Student: The target is a phenazine biosynthesis protein of the PhzF family, and the site is a surface made mostly of loops, mixing hydrophobic and acidic side chains.

The target's sequence is: METRRALLVDAFAAEPLAGNAAGILLDAEGLSDDQMAAVAAELGASETAFRTDGDGATDAGEESDDGEAVDDRLRYFSPSTEVDLCGHATVATYGALFAEGAIDGGERTLRTNVGELTVSVDDDGTVWMRQQAPSVEVVEVDAGRLGAALGIDPAALRDVGADLPVAVASTGLPFLVVPVNFLERLGEADPDDEAIERLSEEFDAAGVYAFTFDTLEGDSTLHGRAFVPSLGISEDPVTGTASGAVGGYLRHVDAFDGDEPDGLRFEQGHFLDRPGHVRVRVEADGVRVGGRTSVALDGEIRIPDDDEDEIIEA

The starting minibinder, 69 residues long, is: MAPDIAELLIELQQEIIEMLEEYKLYLDKFFKEHPEYRNPELIRNRYKNIFKQLIIRMRRRLRKRGIKV

Structure prediction before any mutation:
């Protein structure tokens, strides 16, 4: 029987019990795959991140980095399986480390199942991750069909703001991006998961990101909702990858008529009672996505020993 | 550049009026359902954002008809 510190950390939220929750084990050295999977299933967050020493040795990867040592290794598990990368769990991990003073602001490197990544932390605790350069393809989708899938009146998809098109946008995970005229209409959305799955499959997208410029807060750029039943949940409270893709979308369609703000700030999660904010910066060679974090739970989890070690000498 | 600019401006004015009337209706409904967000600062912010987007839309329509703005 082992005991490990375990946290629940809310990514993209400055207050606890908001944003996108992740399970975090800041010290997972020596845990087996079966133990990590069991911990993730018990915690029940969408993903749990397990941090170990990222020393320059490349035990898990075939690539070697002859430069600097890697600061950390992160592995990610959903309640049911290991996943190769999770942005909000990564943000949550470094936000928690910064909050307790274990790291200073600045850059850190980590090794993941998809390779080495860089994370930067601002002096105010905002954690930034870089995403790939965005791709955007404007598409045509019948307004009646979109309205039925989202559970809103098709009139909500017309005659609002910048008069922007529907598009598929991606920084690695594609989303069907759908402008909506008013916040009230976006709040009324009651998606039909099967219809959302069919749209997602037709457009090779992970889901639908519906948004409006009719925001709650004056310093916000837009308010979005991400419907991702193809990924196993009907709606994600705050979605960093969708936000990065939408940042690319806004640039591609010139949503601000040449007057794009220096940085973008997206509201998400309020209609799930998990309000969050994602900061987005579209750069020449990629997109950066950032968020604040808040520790909601800091405790200990008891972990049974591996079944392989069940038999002990008398 | 041939189109009657005066007729286009009247059409845009009508669209602005219709949009603002529709928006007021939705805003009233929203605050019935979400009274926790009803305050003057938030109301001003919502109108500010809509007007910003409206100006962008109007400029695009004028440019589409060859009018430089």
């Amino acid at each position: 029987m082992e005991t490990r510190r375990a946290l629940l950390v809310d990514a993209f939220a400055a207050e606890p019990l908001a944003g996108n929750a992740a399970g975090i084990l800041l010290d997972a050295e020596g845990l087996s795959d079966d133990q990590m999977a069991a911990v993730a299933a018990e915690l029940g967050a969408s993903e749990t991140a397990f941090r170990t020493d990222g020393d320059g040795a490349t035990d898990a990867g075939e690539e070697s980095d002859d430069g600097e040592a890697v600061d950390d290794r992160l592995r990610y598990f959903s309640p049911s399986t290991e996943v190769d990368l999770c942005g909000h769990a990564t943000v949550a991990t470094y936000g928690a480390l910064f909050a307790e003073g274990a790291i200073d602001g600045g850059e850190r490197t980590l090794r993941t199942n998809v390779g080495e990544l860089t994370v930067s932390v601002d002096d105010d605790g905002t954690v930034w991750m870089r995403q790939q350069a965005p791709s955007v393809e404007v598409v045509e989708v019948d307004a009646g069909r979109l309205g039925a899938a989202l559970g809103i009146d098709p009139a909500a998809l017309r005659d609002v703001g910048a008069d922007l098109p529907v598009a598929v946008a991606s920084t690695g995970l594609p989303f069907l991006v759908v402008p909506v005229n008013f916040l009230e209409r976006l709040g009324e959305a009651d998606p039909d998961d099967e219809a959302i799955e069919r749209l997602s499959e037709e457009f090779d997208a992970a889901g639908v990101y519906a948004f409006t410029f009719d925001t709650l807060e004056g310093d916000s750029t837009l308010h979005g909702r991400a419907f991702v039943p193809s990924l196993g949940i009907s709606e994600d409270p705050v979605t960093g990858t969708a936000s990065g893709a939408v940042g690319g979308y806004l640039r591609h369609v010139d949503a601000f008529d040449g007057d794009e703000p220096d940085g973008l700030r997206f509201e998400q999660g309020h209609f799930l009672d998990r309000p969050g904010h994602v900061r987005v910066r579209v750069e020449a060679d990629g997109v950066r996505v950032g968020g604040r974090t808040s520790v909601a739970l800091d405790g200990e989890i008891r972990i049974p020993d591996d079944d392989e070690d069940e038999i002990i000498e008398a | 550049m041939a189109p009657d600019i005066a007729e286009l401006l009247i059409e845009l004015q009508q669209e602005i009026i219709e949009m603002l009337e529709e928006y007021k209706l939705y805003l009233d409904k929203f605050f019935k359902e979400h009274p926790e967000y009803r305050n003057p600062e938030l109301i001003r912010n919502r109108y500010k954002n809509i007007f910003k987007q409206l100006i962008i839309r109007m400029r695009r329509r004028l440019r589409k008809r060859g009018i430089k703005v």

How do they meet?

Tutor: All structures and binding effects here are inferred by computation, not measured. Residues numbered above 69 belong to the target, and the others we discuss belong to the binder. On the binder's first helix, E22, Y23 and Y26 gather around target F182, while F30 lies against L183, E184, L216 and F271. On the second, R46 pairs with D214, Q53 meets F213, I56 rests on F256, and R59, R60 and R63 reach the stretch from V253 to D257. This design is our initial baseline, and any design that beats the baseline replaces it.

Student: What does L42→K/R60→P do?

Tutor: It is predicted to be harmful. L42 only grazes L216 and E217, whereas R60 hydrogen-bonds to the backbone of A162, V253 and D254. The variant cannot be placed reliably, so its contacts are unknown. Proline may distort the second helix, but the two substitutions are not separated.

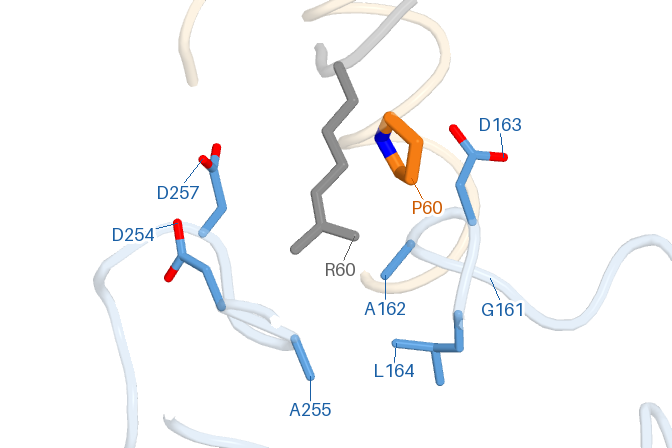
R60→P near target G161 to L164, D254, A255 and D257, with the old side chain gray, the new one orange and target residues blue. Each close-up shows one of several predicted models, with close polar atoms joined by dashes; the text counts only contacts that most of the models share.

Student: And R63→H?

Tutor: Predicted binding is essentially unchanged. The salt bridge from the second helix's R63 to D257 disappears, and histidine finds no lasting partner, while I56 and R60 gain contact with A162. That bridge appears dispensable, though the baseline stays as it is.

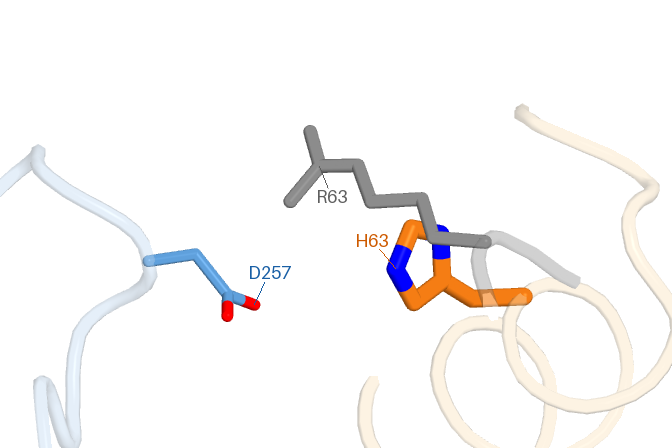
R63→H beside target D257.

Student: How about R46→I/Q53→M?

Tutor: Predicted binding is greatly reduced. In the baseline, R46 lies against L183 and forms a salt bridge with D214, and Q53 touches F213. The variant has no trustworthy placement. Isoleucine cannot keep the charge pairing, but either substitution could contribute.

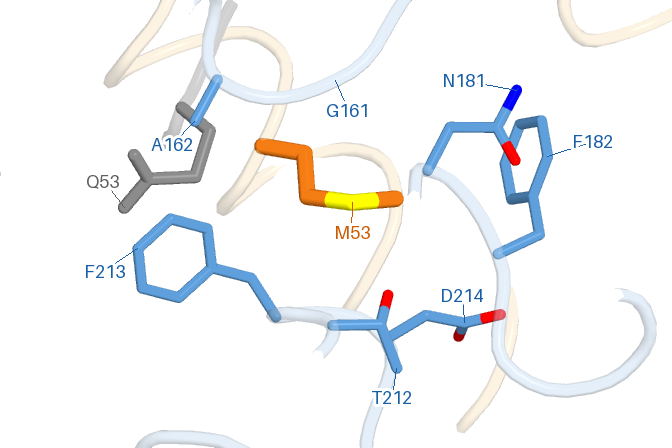
Q53→M among target residues including A162, F182, F213 and D214.

Student: What comes of R59→Y/R60→V?

Tutor: The pair is predicted to be harmless, without being a gain. R59 gives up its salt bridge to D257, R60 gives up its backbone hydrogen bonds, and neither replacement holds a steady contact. So losing R60's bonds is unlikely to explain the proline design by itself.

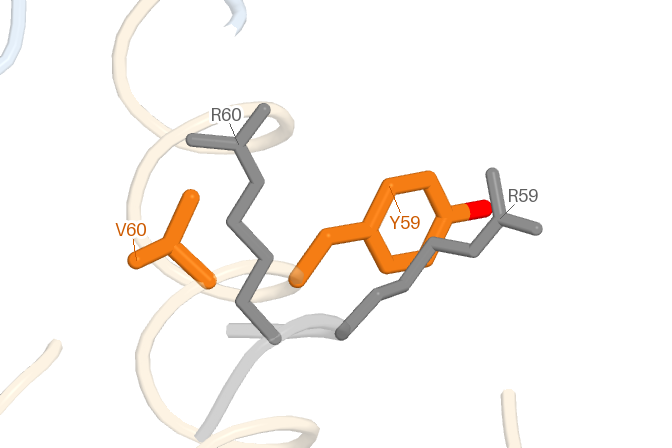
R59→Y/R60→V, with the old binder laid onto the new pose and no target residue near enough to draw.

Student: What about I50→N/R59→K?

Tutor: This leaves predicted binding about unchanged, and it is not carried forward. On the second helix, I50 only brushes F182 and D214, whereas asparagine hydrogen-bonds to D214. K59 hardly reaches D257, but salt bridges appear from R60 to D254 and from R61 to D159. The gains and losses may cancel.

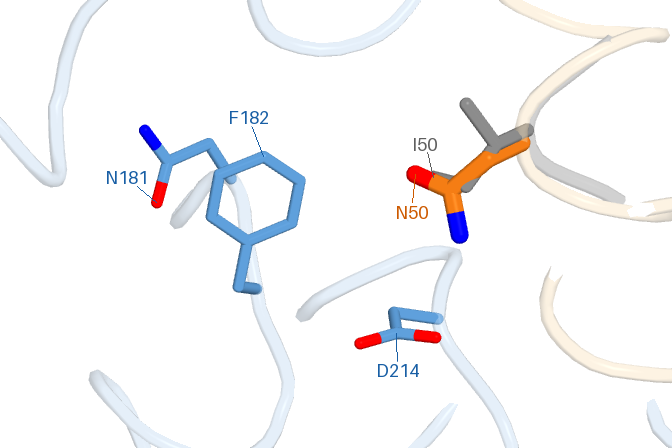
I50→N with target N181, F182 and D214.

Student: How does R46→E fare?

Tutor: It is predicted to be very harmful. No dependable complex emerges, but the chemistry suggests a cause: the positive side chain paired with D214 becomes negative, which could turn attraction into repulsion.

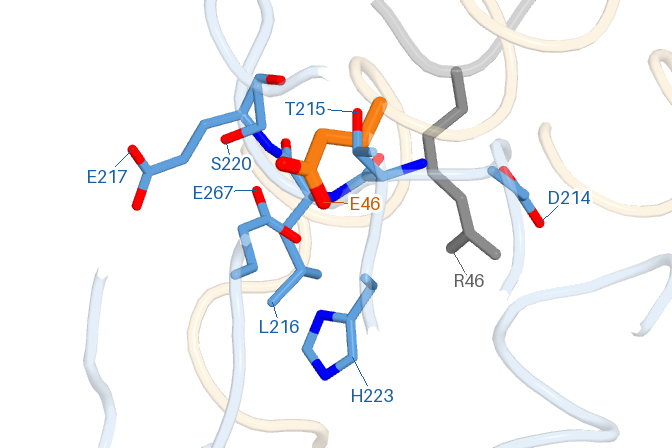
R46→E laid onto the earlier design's pose, near target residues including D214, T215, E217 and E267.

Student: And R46→A/R63→L?

Tutor: Predicted binding is reduced, and the binder's position becomes uncertain. Neither new side chain can keep the old salt bridges to D214 and D257. Since histidine is tolerated at position 63, R46 is the likelier source of the loss, although this design does not isolate it.

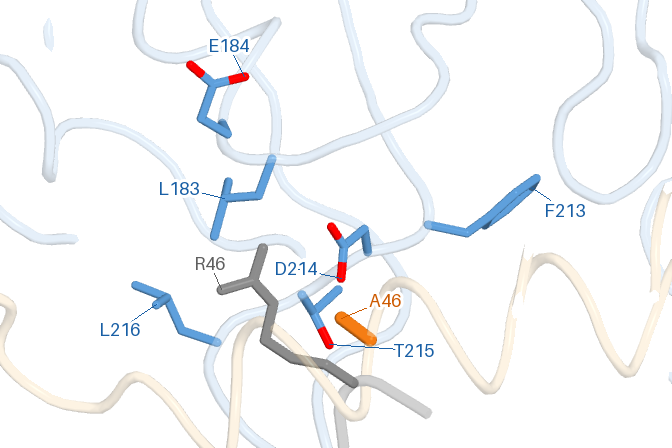
R46→A laid onto the earlier design's pose, with target L183, E184 and F213 to L216.

Student: What happens with Q53→V?

Tutor: This substitution is predicted to be harmful. Glutamine lies against F213, and valine's contacts cannot be assigned with confidence. Being shorter and branched near the backbone, valine may reach less well and suit the helix less, and it lacks glutamine's polar tip.

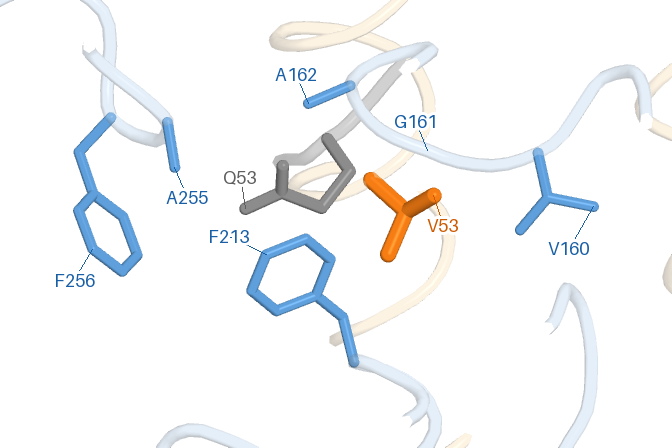
Q53→V laid onto the earlier design's pose, near target V160 to A162, F213, A255 and F256.

Student: What does R46→I do alone?

Tutor: It reduces predicted binding, again leaving no reliable arrangement. A hydrophobic side chain apparently cannot replace an arginine that both touches L183 and pairs with D214. The loss is smaller than with R46→I/Q53→M, suggesting that methionine adds harm there.

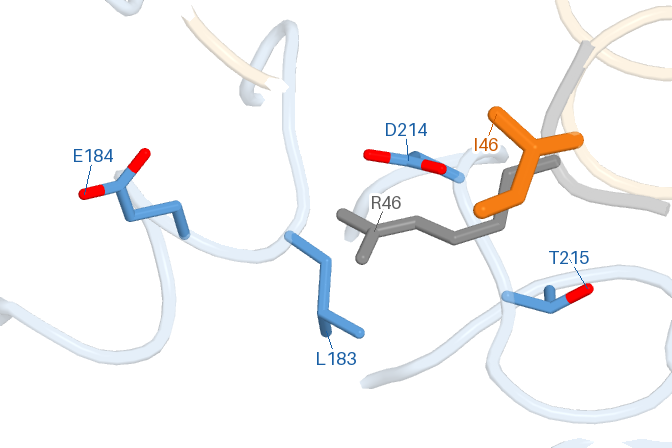
R46→I with target L183, E184, D214 and T215.

Student: How about L42→E/R60→E?

Tutor: Together they are predicted to be harmful. The new contacts are uncertain, but L42 starts near E217, and R60 near D254. Glutamate at either position could be repelled by these acidic neighbours.

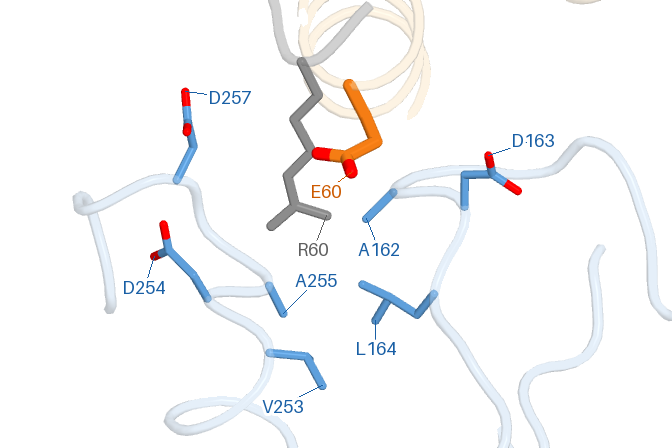
R60→E laid onto the earlier design's pose, near target residues including A162, D163, D254 and D257.

Student: What does Y26→H do?

Tutor: Predicted binding is greatly improved, and this design becomes the baseline. On the first helix, histidine keeps tyrosine's contacts with F182, E184 and R185, including the hydrogen bond to R185, and adds a hydrogen bond to E184. The smaller ring, whose nitrogens can donate and accept such bonds, plausibly fits this spot better. Elsewhere, R46 gains a hydrogen bond to the T215 backbone, and R60 touches A162 and pairs with D257.

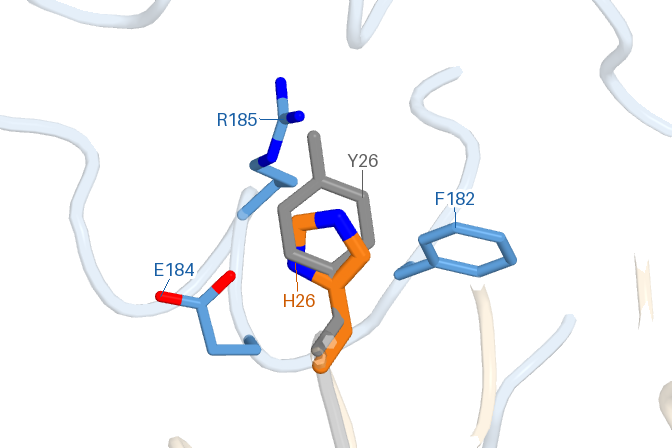
Y26→H with target F182, E184 and R185.

Student: With H26 in place, what about M19→R/Y23→F?

Tutor: The pair is predicted to be helpful, and both join the baseline. On the first helix, M19 touches F182, whereas R19 lies against V160 and hydrogen-bonds to its backbone, despite the like charge of nearby R158. F23 stays on F182 but lacks tyrosine's contact and hydrogen bond with D214. R57 gains a salt bridge to D163, while R46 loses its T215 bond and I50 its contact with F182. A better hold on the V160 loop may explain the gain, but neither substitution can take the credit alone.

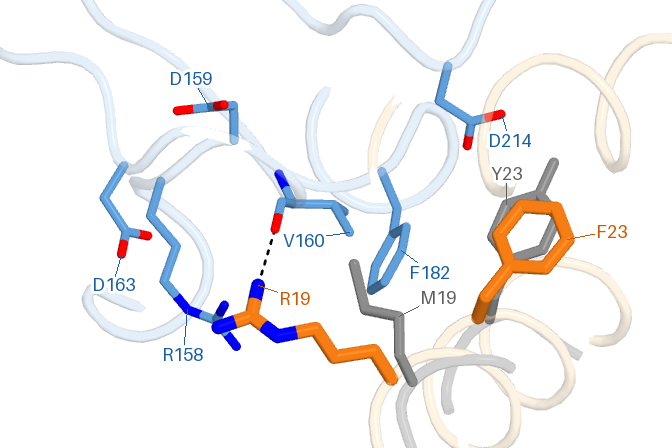
M19→R/Y23→F with target R158 to V160, D163, F182 and D214.

Student: And E22→D/I50→N?

Tutor: Predicted binding is reduced. D22 still touches F182, as E22 does. I50, however, now rests on V160, and asparagine leaves it for a glancing contact with F182. R19 and Q53 also lose their hydrogen bonds to V160, while R19 and R57 gain contacts with D159. Loosening around V160 is a plausible cause.

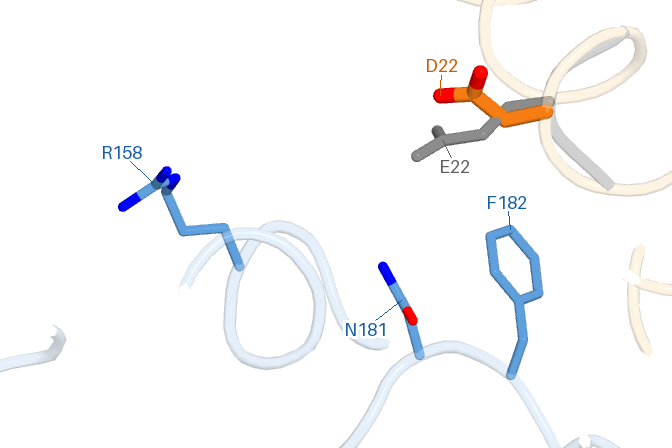
E22→D with target R158, N181 and F182.

Student: What is the effect of L54→F/I56→K?

Tutor: It is predicted to be strongly harmful. On the second helix, L54 sits against V160, and I56 against F256 and D257. F54 finds no stable contact, and K56 merely skims A255 and F256. R19 trades V160 for a salt bridge with D159, and N45 loses a hydrogen bond to the T215 backbone. New contacts from F23 to D214 and from I50 to F182 apparently cannot offset the lost hydrophobic fit, though each substitution's share is unknown.

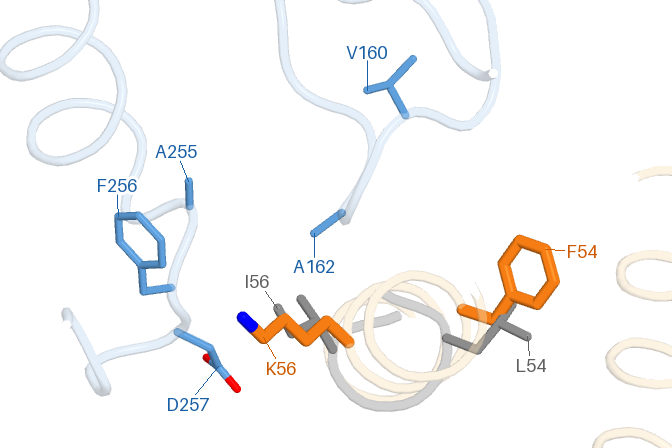
L54→F/I56→K with target V160, A162 and A255 to D257.

Student: What about I50→N by itself?

Tutor: Predicted binding is reduced. Asparagine touches and hydrogen-bonds to D214, but positions 50 and 19 both let go of V160, and N45 loses its bond to the T215 backbone. Salt bridges from R57 to D159 and from R60 to D254 do not make up for it. The earlier tolerance of this substitution, alongside R59→K, may reflect I50 having little contact to lose in the starting design.

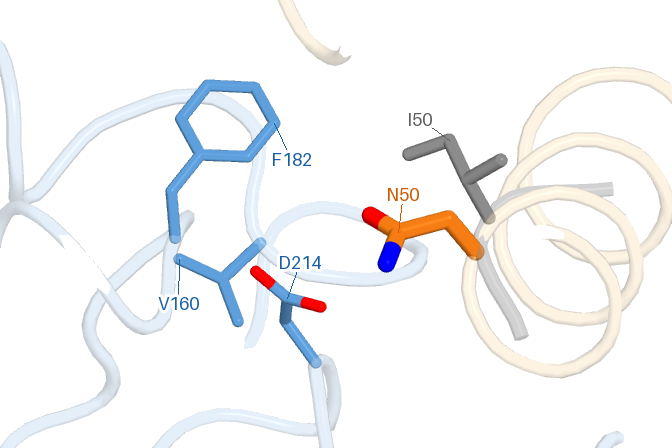
I50→N with target V160, F182 and D214.

Student: Which design is best overall?

Tutor: The one carrying M19→R/Y23→F/Y26→H. Its predicted binding is greatly improved over the start, and its interface is modelled with confidence.

Its sequence is: MAPDIAELLIELQQEIIERLEEFKLHLDKFFKEHPEYRNPELIRNRYKNIFKQLIIRMRRRLRKRGIKV

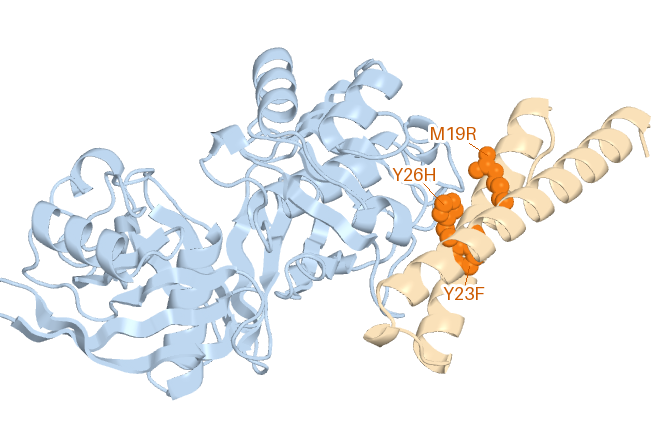
The whole final complex, with the target pale blue, the binder pale orange and side chains that differ from the start as orange spheres.

Student: So what does this target want from a binder?

Tutor: Most clearly, the predictions favor histidine at 26, bonding to E184 and R185, and arginine at 46, pairing with D214. They also favor glutamine over valine at 53, beside F213, and the combination of R19 at V160 with F23 on F182. Aliphatic side chains suit the second helix: I50 against V160 and, judged only as a pair, L54 against V160 and I56 against F256. The arginines at 59, 60 and 63 look more replaceable than their contacts suggest.

The predictions argue against replacing R46, above all with an acid, and against trading contact with V160 for polar bonds elsewhere. With less certainty, because these substitutions come in pairs, they also disfavor proline or glutamate at 60, a bulky ring at 54 and lysine at 56.